Researcher: What is the starting design, and how does it sit on its target?

The target is a DUF2383 domain-containing protein from Polyangiaceae, possibly just one domain of it: MATQQQTQQQKTGASNLEYDIVAEMHELLQGNSALEQYIQDARQAGDKDAERCFQQIHDQNKQNVTELRTLLAKCIGAAQAS

The starting design is an 81-residue minibinder: SEIQELLMEFLSLLEEFQYQLENRDAPEEAREEIRRKLEKLEAEVERKEREVPDDPIARSMLDIIKRLIRFLMEILDELES

Predicted complex (target, then binder):
């Protein structure tokens, strides 16, 4: 009984997949904070190709965070339904 | 689980946060409300950290959520300066 409670608490506390999704969202958001500085630096240098490249990465990271939010919600919902 | 409930609250706040960043015409009041909600959630995460059994996965999850909340609040503070 105590072993089952400890296993349930450890298992229902979090999963490796849930952690991985949160960690990736964190990395993408931190990367976008850095990219905002890189975009500014490209503008100051007058380098339109670099600016466009950094902006495209920034936009993709925003989209990826949105997709990871949806994925995590589905993972949580599936665990609760079972 | 209590951690999954915290995650669902966090995801809702992250969605609001992303919306406000993309709609910067929104009034400052909306960003202040998100910041207040993030502060409240941070406090709840810290409370859960003191209550959670010695479970490395659960502790790591609470830690990463807390660090992400603090990062989002830093971004909000930069927008207001």
């Amino acid at each position: 009984m105590a072993t089952q409670q400890q296993t349930q608490q450890q298992k229902t506390g979090a999963s490796n997949l849930e952690y991985d999704i949160v960690a990736e969202m964190h990395e993408l958001l931190q990367g976008n904070s850095a990219l905002e500085q890189y975009i500014q630096d490209a503008r100051q240098a007058g380098d339109k190709d670099a600016e466009r490249c950094f902006q495209q990465i920034h936009d993709q990271n925003k989209q990826n965070v949105t997709e990871l939010r949806t994925l995590l919600a589905k993972c949580i919902g599936a665990a609760q339904a079972s | 689980s209590e951690i999954q409930e915290l995650l669902m609250e966090f995801l809702s706040l992250l969605e609001e946060f992303q919306y406000q960043l993309e709609n910067r015409d929104a009034p400052e009041e909306a960003r202040e409300e998100i910041r207040r909600k993030l502060e409240k959630l941070e406090a709840e995460v810290e409370r859960k950290e003191r209550e959670v059994p010695d479970d490395p996965i659960a502790r790591s999850m609470l830690d990463i959520i807390k660090r992400l909340i603090r990062f989002l609040m830093e971004i909000l503070d930069e927008l207001e300066s």

Modeller: All structures and binding outcomes here are computed, and none has experimental support. The binder lays two helices against the target. On helix 1, Leu7, Met8, Leu11 and Leu14 cover a patch including the target's Met25, Leu72, Ala73 and Ile76, while Glu15 and Gln18 make polar contacts with the target's Arg69. Helix 3 runs from Ile57 to Phe71, passing the target's Tyr19, Val22, His26 and Leu29. This design is the first parent, and each step replaces binder residues in the current parent.

Researcher: What does Ile3→His + Gln4→Met do?

Modeller: Predicted affinity falls sharply. His3 has no steady partner, where isoleucine grazed the target's Ala14. Met4 lies against the target's Ile76, Ala79 and Gln80 but gives up glutamine's hydrogen bond to the target's Glu18. That lost bond may matter, though the two replacements cannot be separated.

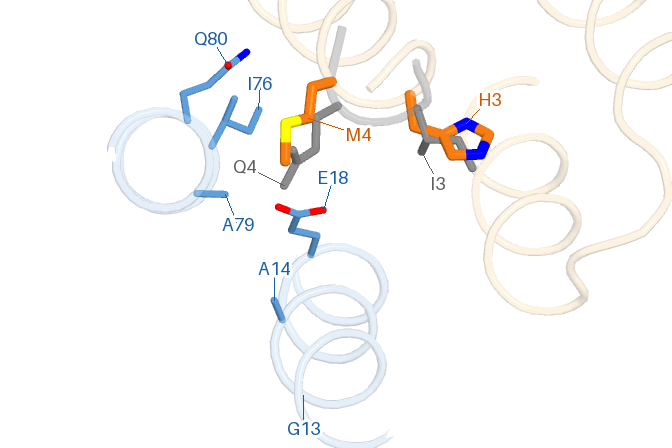
Gln4→Met and Ile3→His near the target's Ala14, Glu18 and Ile76, with old side chains gray, new ones orange and target residues blue. Dashes in these pictures mark polar contacts in a single prediction; the description keeps to bonds found in a majority of the models.

Researcher: And Ile3→Val + Glu22→Lys?

Modeller: This brings a large fall in predicted affinity. Both positions still only brush the target, at Ala14 and Lys62 respectively, but the binder's Leu14 and Gln18 lose contacts with the target's Met25, Val65 and Thr66. Placing a positive charge near Lys62 could be unsettling helix 1.

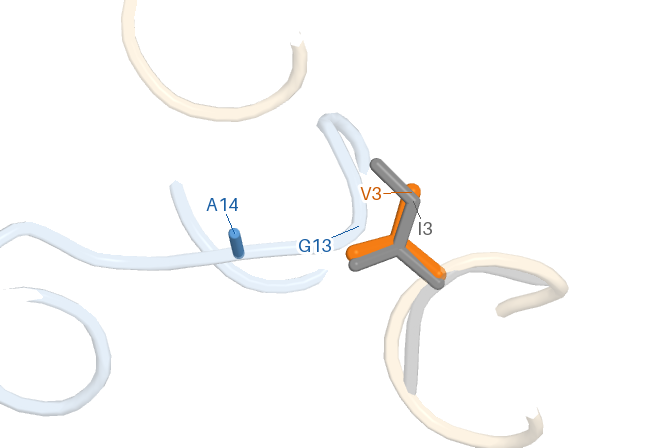
Ile3→Val beside the target's Gly13 and Ala14.

Researcher: What about Ser1→Asn + Leu7→Phe?

Modeller: Predicted affinity falls steeply, and no reliable binding arrangement emerges. Ser1 was peripheral, whereas Leu7 rested on the target's Glu18 and Ile76. A rigid aromatic ring may not fit there.

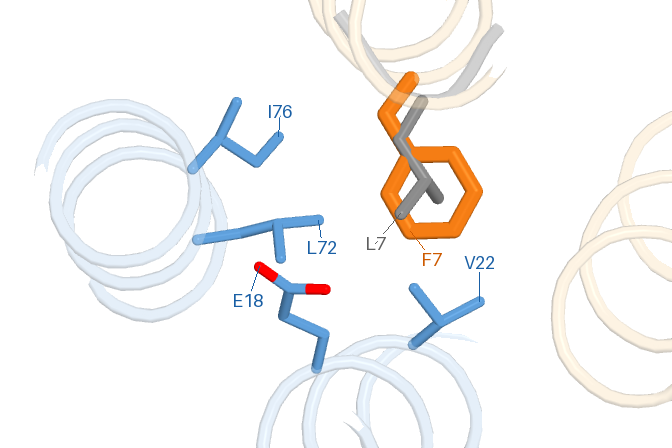
Leu7→Phe among the target's Glu18, Val22, Leu72 and Ile76.

Researcher: How does Ser1→Asp + Leu11→Tyr fare?

Modeller: The fall in predicted affinity is large, with the binder's placement uncertain. Leu11 nestled against the target's Arg69, Leu72 and Ala73, a site that may be too tight for tyrosine. The new terminal charge could also contribute.

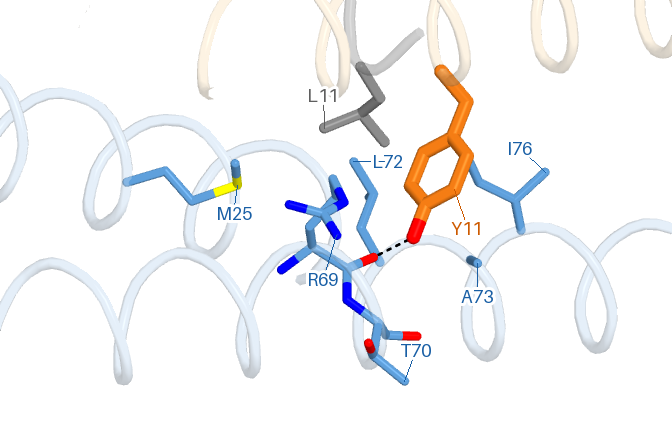
Leu11→Tyr by the target's Arg69, Leu72 and Ala73.

Researcher: Next is Leu14→Phe + Ile57→Met.

Modeller: Predicted affinity is about level, so the parent stays. Phe14 keeps leucine's contacts with the target's Met25 and Arg69 and also reaches Leu29 and Val65. Met57 trades the target's Ala14 for Asn16. Meanwhile, the binder's Glu15 loses its salt bridge, so gains and losses may cancel.

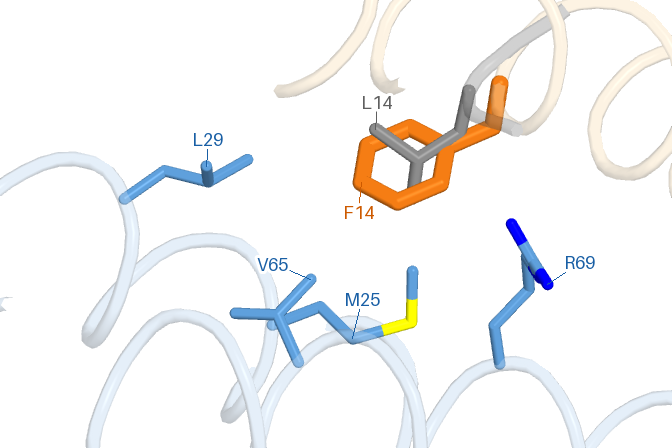
Leu14→Phe with the target's Met25, Leu29, Val65 and Arg69.

Researcher: What happens with Ile3→Val + Gln18→Met?

Modeller: Predicted affinity falls. Met18 touches the target's Lys62 and Val65 but cannot reproduce glutamine's hydrogen bonds to Thr66 and Arg69. Val3 now meets the target's Gly13, and the binder's Glu22 gains a salt bridge to Lys62, apparently without making up the loss.

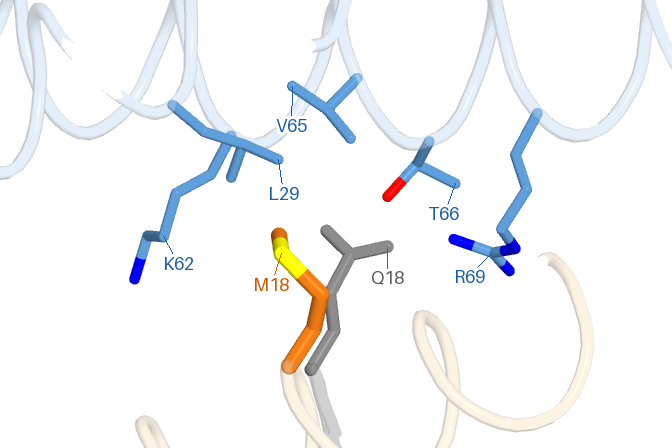
Gln18→Met near the target's Lys62, Val65, Thr66 and Arg69.

Researcher: And Glu15→Asp + Ile64→Trp?

Modeller: Predicted affinity falls a long way, and the complex has no dependable geometry. Ile64 sat against the target's Tyr19, Val22 and His26, where tryptophan probably demands too much room. The shorter Asp15 may also struggle to reach the target's Arg69.

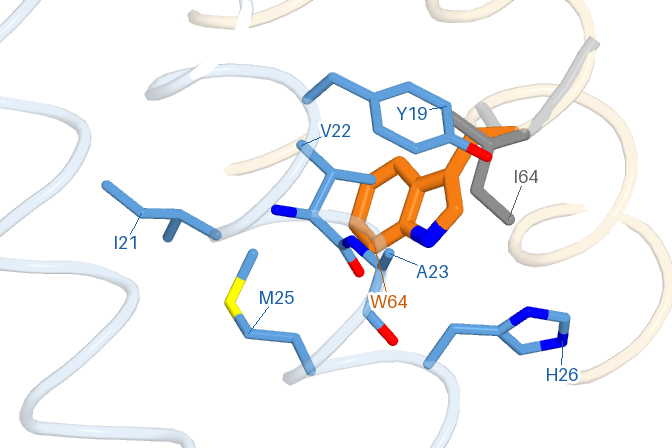
Ile64→Trp, with the variant overlaid on the earlier pose, near the target's Tyr19, Val22 and His26.

Researcher: What comes of Glu15→Tyr + Leu68→Thr?

Modeller: There is little change in predicted affinity, and the parent is retained. Tyr15 still leans on the target's Arg69, without the salt bridge. Thr68 hydrogen-bonds to the target's His26, which leucine simply lay against. The salt bridge thus seems dispensable, at least in this pairing.

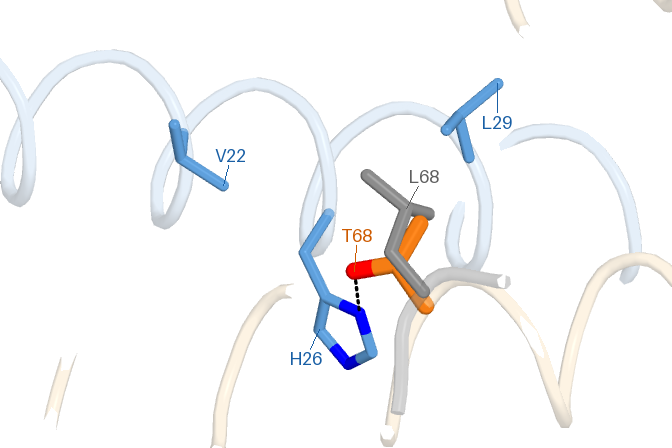
Leu68→Thr beside the target's Val22, His26 and Leu29.

Researcher: How about Ser60→Phe + Phe71→Met?

Modeller: A steep fall in predicted affinity follows, with no trustworthy placement. Little Ser60 lay against the target's Tyr19, and Phe71 covered Leu29, Gln30 and Ser33. Crowding at the first site or losing the broad ring at the second could explain it.

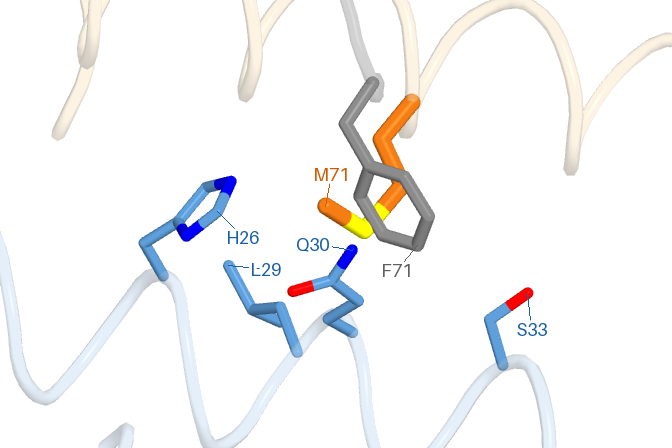
Phe71→Met by the target's His26, Leu29, Gln30 and Ser33.

Researcher: What does Leu11→Phe + Leu72→Lys give?

Modeller: Predicted affinity falls heavily, and the docking is unresolved. As with tyrosine, a ring at position 11 may crowd the target's Arg69, Leu72 and Ala73. The binder's own Leu72 hardly met the target, but lysine there might disturb packing within the binder.

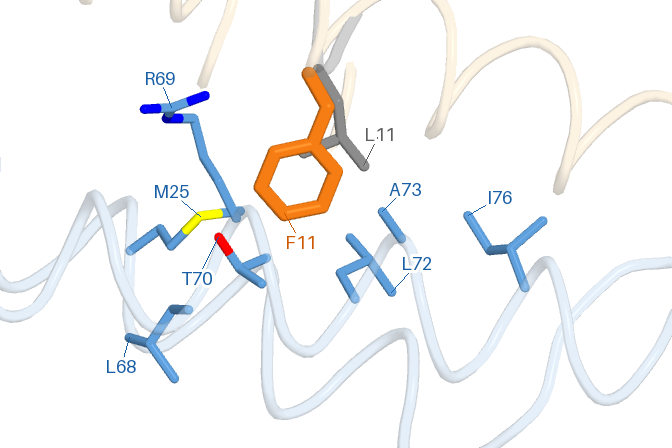
Leu11→Phe, with the variant overlaid on the earlier pose, near the target's Arg69, Leu72 and Ala73.

Researcher: Now Leu14→Gln + Leu68→Gln?

Modeller: Predicted affinity falls far, leaving no convincing complex. These leucines covered the target's Met25, Arg69 and His26, and polar amides are costly to bury without partners. Since position 68 tolerated polar threonine in another pairing, I lean toward position 14 as the cause.

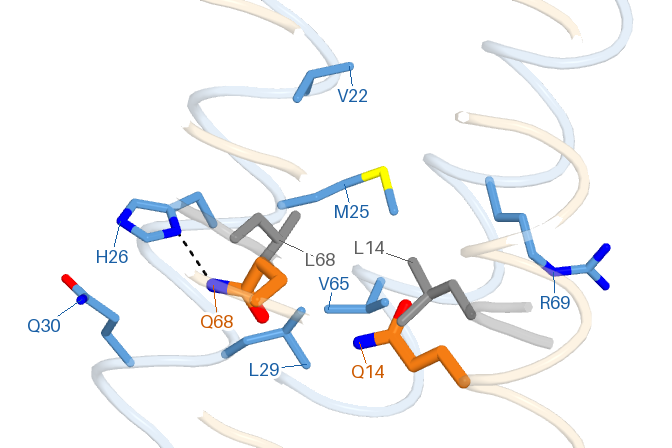
Leu14→Gln and Leu68→Gln around the target's Met25, His26 and Arg69.

Researcher: And Leu11→Glu + Arg67→Glu?

Modeller: The step produces a large fall in predicted affinity. Glu11 forms a salt bridge with the target's Arg69 but abandons Leu72 and Ala73, while position 67 still only skims the target's His26. A charge pair appears to be a poor substitute for leucine's nonpolar fit.

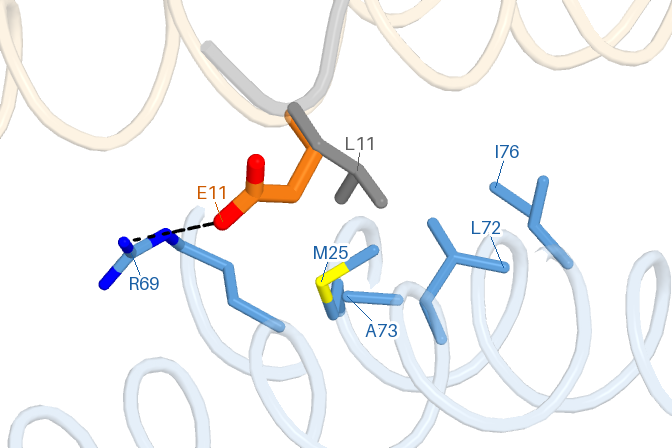
Leu11→Glu among the target's Arg69, Leu72, Ala73 and Ile76.

Researcher: What about Glu15→Tyr + Phe71→Gln?

Modeller: Predicted affinity falls sharply, and the binder finds no well-defined position. Tyr15 was tolerated alongside Thr68, so suspicion rests on Gln71, which removes the aromatic cover over the target's Leu29, Gln30 and Ser33.

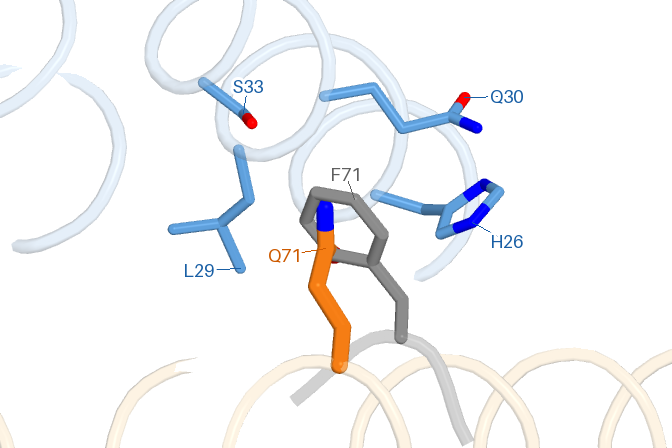
Phe71→Gln facing the target's His26, Leu29, Gln30 and Ser33.

Researcher: How does Gln4→Ile + Ile64→Phe turn out?

Modeller: Again the fall in predicted affinity is large and the arrangement uncertain. Ile4 cannot hydrogen-bond to the target's Glu18, and Phe64 brings bulk toward the target's Tyr19, Val22 and His26. Each echoes an earlier setback, and either could be responsible.

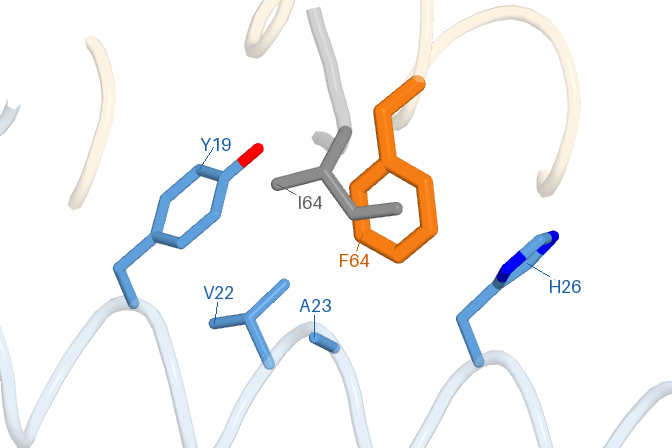
Ile64→Phe against the target's Tyr19, Val22, Ala23 and His26.

Researcher: What happens with Gln4→His + Ile57→Leu?

Modeller: Predicted affinity rises, and this variant becomes the parent. His4 preserves the hydrogen bond to the target's Glu18 and the contact with Ile76, and adds a hydrogen bond to the Gly13 backbone. Leu57 stays on the target's Ser15 while leaving Ala14. Histidine's extra anchor is a plausible reason, though leucine may share the credit.

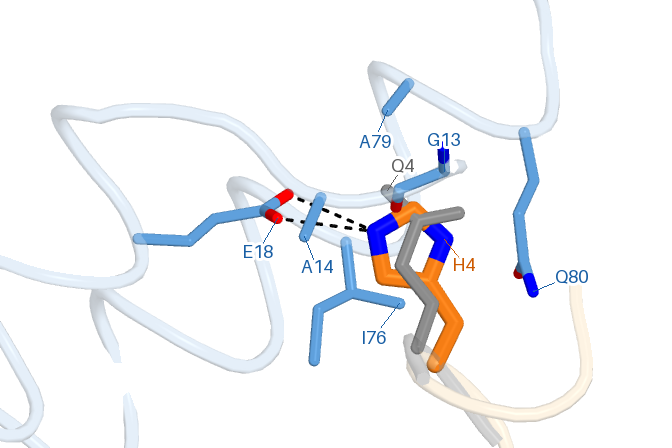
Gln4→His with the target's Gly13, Glu18 and Ile76.

Researcher: From that parent, what does Ser60→Ala + Met61→Ile do?

Modeller: It brings a fall in predicted affinity. Both new residues still touch the target's Tyr19, but Ile61 loses methionine's contact with the target's Glu18. The shorter, branched side chain may lack the necessary reach.

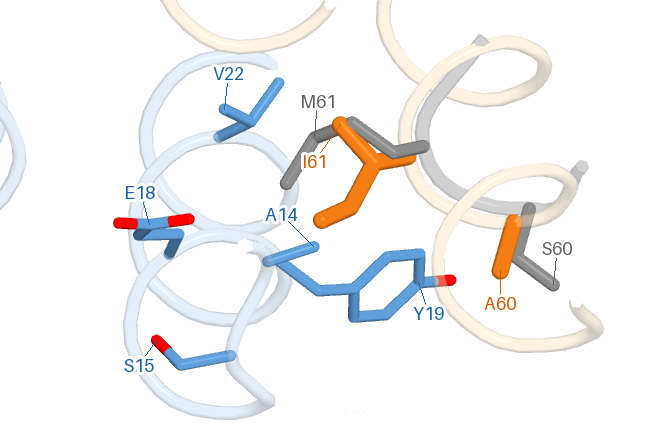
Met61→Ile and Ser60→Ala beside the target's Glu18, Tyr19 and Val22.

Researcher: And Asp55→Glu + Leu72→Tyr?

Modeller: Predicted affinity falls steeply. Glu55 touches the target's Thr12 as aspartate did, and Tyr72 makes fuller contact with the target's Leu29. Yet helix 1 loses its Arg69 salt bridge and its contacts with the target's Met25 and Val65. The local contacts do not explain this loosening.

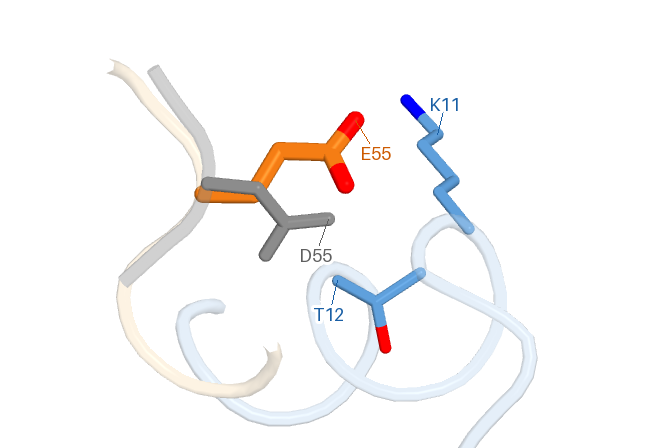
Asp55→Glu near the target's Lys11 and Thr12.

Researcher: What about Leu7→Glu + Glu15→Gly?

Modeller: A large fall in predicted affinity comes with no credible docking. Glu7 puts a charge where leucine met the target's nonpolar Ile76, close to the target's acidic Glu18. Gly15 removes the side chain that met Arg69 and may destabilize the helix.

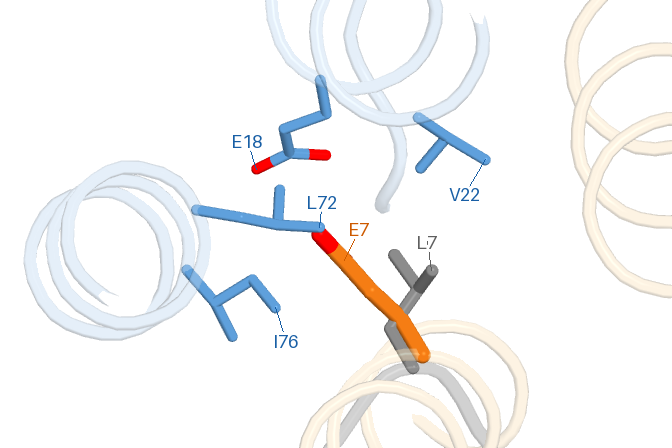
Leu7→Glu, with the variant overlaid on the earlier pose, near the target's Glu18, Leu72 and Ile76.

Researcher: How does Ile64→Ala + Ile65→Val fare?

Modeller: Predicted affinity rises, making this the new parent. Ala64 keeps the target's Tyr19 but releases Val22 and His26. The binder's Val65 grazes Val22, where isoleucine had no steady partner, and Phe71 shifts from the target's Ser33 toward His26. Smaller side chains may let helix 3 settle better, consistent with the results for large rings at position 64, but neither replacement is isolated.

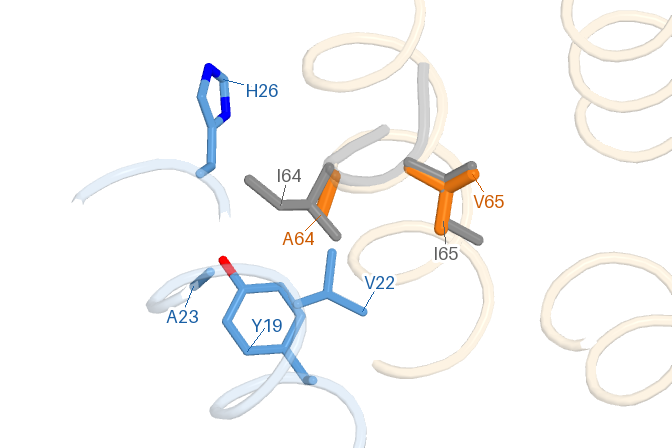
Ile64→Ala by the target's Tyr19, Val22, Ala23 and His26.

Researcher: Which design is best overall?

Modeller: That last parent, carrying Gln4→His + Ile57→Leu + Ile64→Ala + Ile65→Val. Its predicted affinity is far above the starting design's, and its interface is modelled with confidence.

Its sequence is: SEIHELLMEFLSLLEEFQYQLENRDAPEEAREEIRRKLEKLEAEVERKEREVPDDPLARSMLDAVKRLIRFLMEILDELES

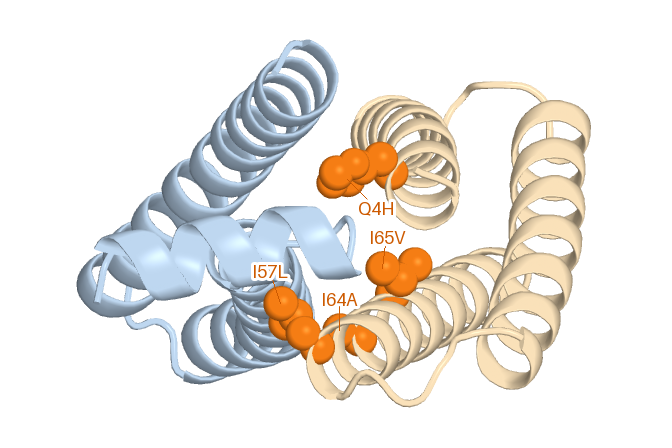
The whole final complex, with the target pale blue, the binder pale orange and the side chains that differ from the start as orange spheres.

Researcher: So what does this target want from a binder?

Modeller: With the caution that the replacements all came in pairs, the predictions favor a nonpolar strip on helix 1 with polar anchors at its ends. Leu7, Met8 and Leu11 cover the target's Leu72, Ala73 and Ile76, and position 14 suits leucine or phenylalanine over the target's Met25. His4 hydrogen-bonds to the target's Gly13 and Glu18, and the binder's Gln18 to Thr66 and Arg69. Position 15 can meet Arg69 with glutamate or, apparently, tyrosine.

On helix 3, the predictions favor Leu57 by the target's Ser15, small residues at 60 and 64 flanking the target's Tyr19, and the flexible Met61 between them. Leucine, or perhaps threonine, suits position 68 against the target's His26, and Phe71 supplies a ring over Leu29. They disfavor aromatic bulk at binder positions 7, 11, 60 and 64, charged or polar residues in the nonpolar strip, and nonpolar replacements for the hydrogen-bonding side chains at 4 and 18.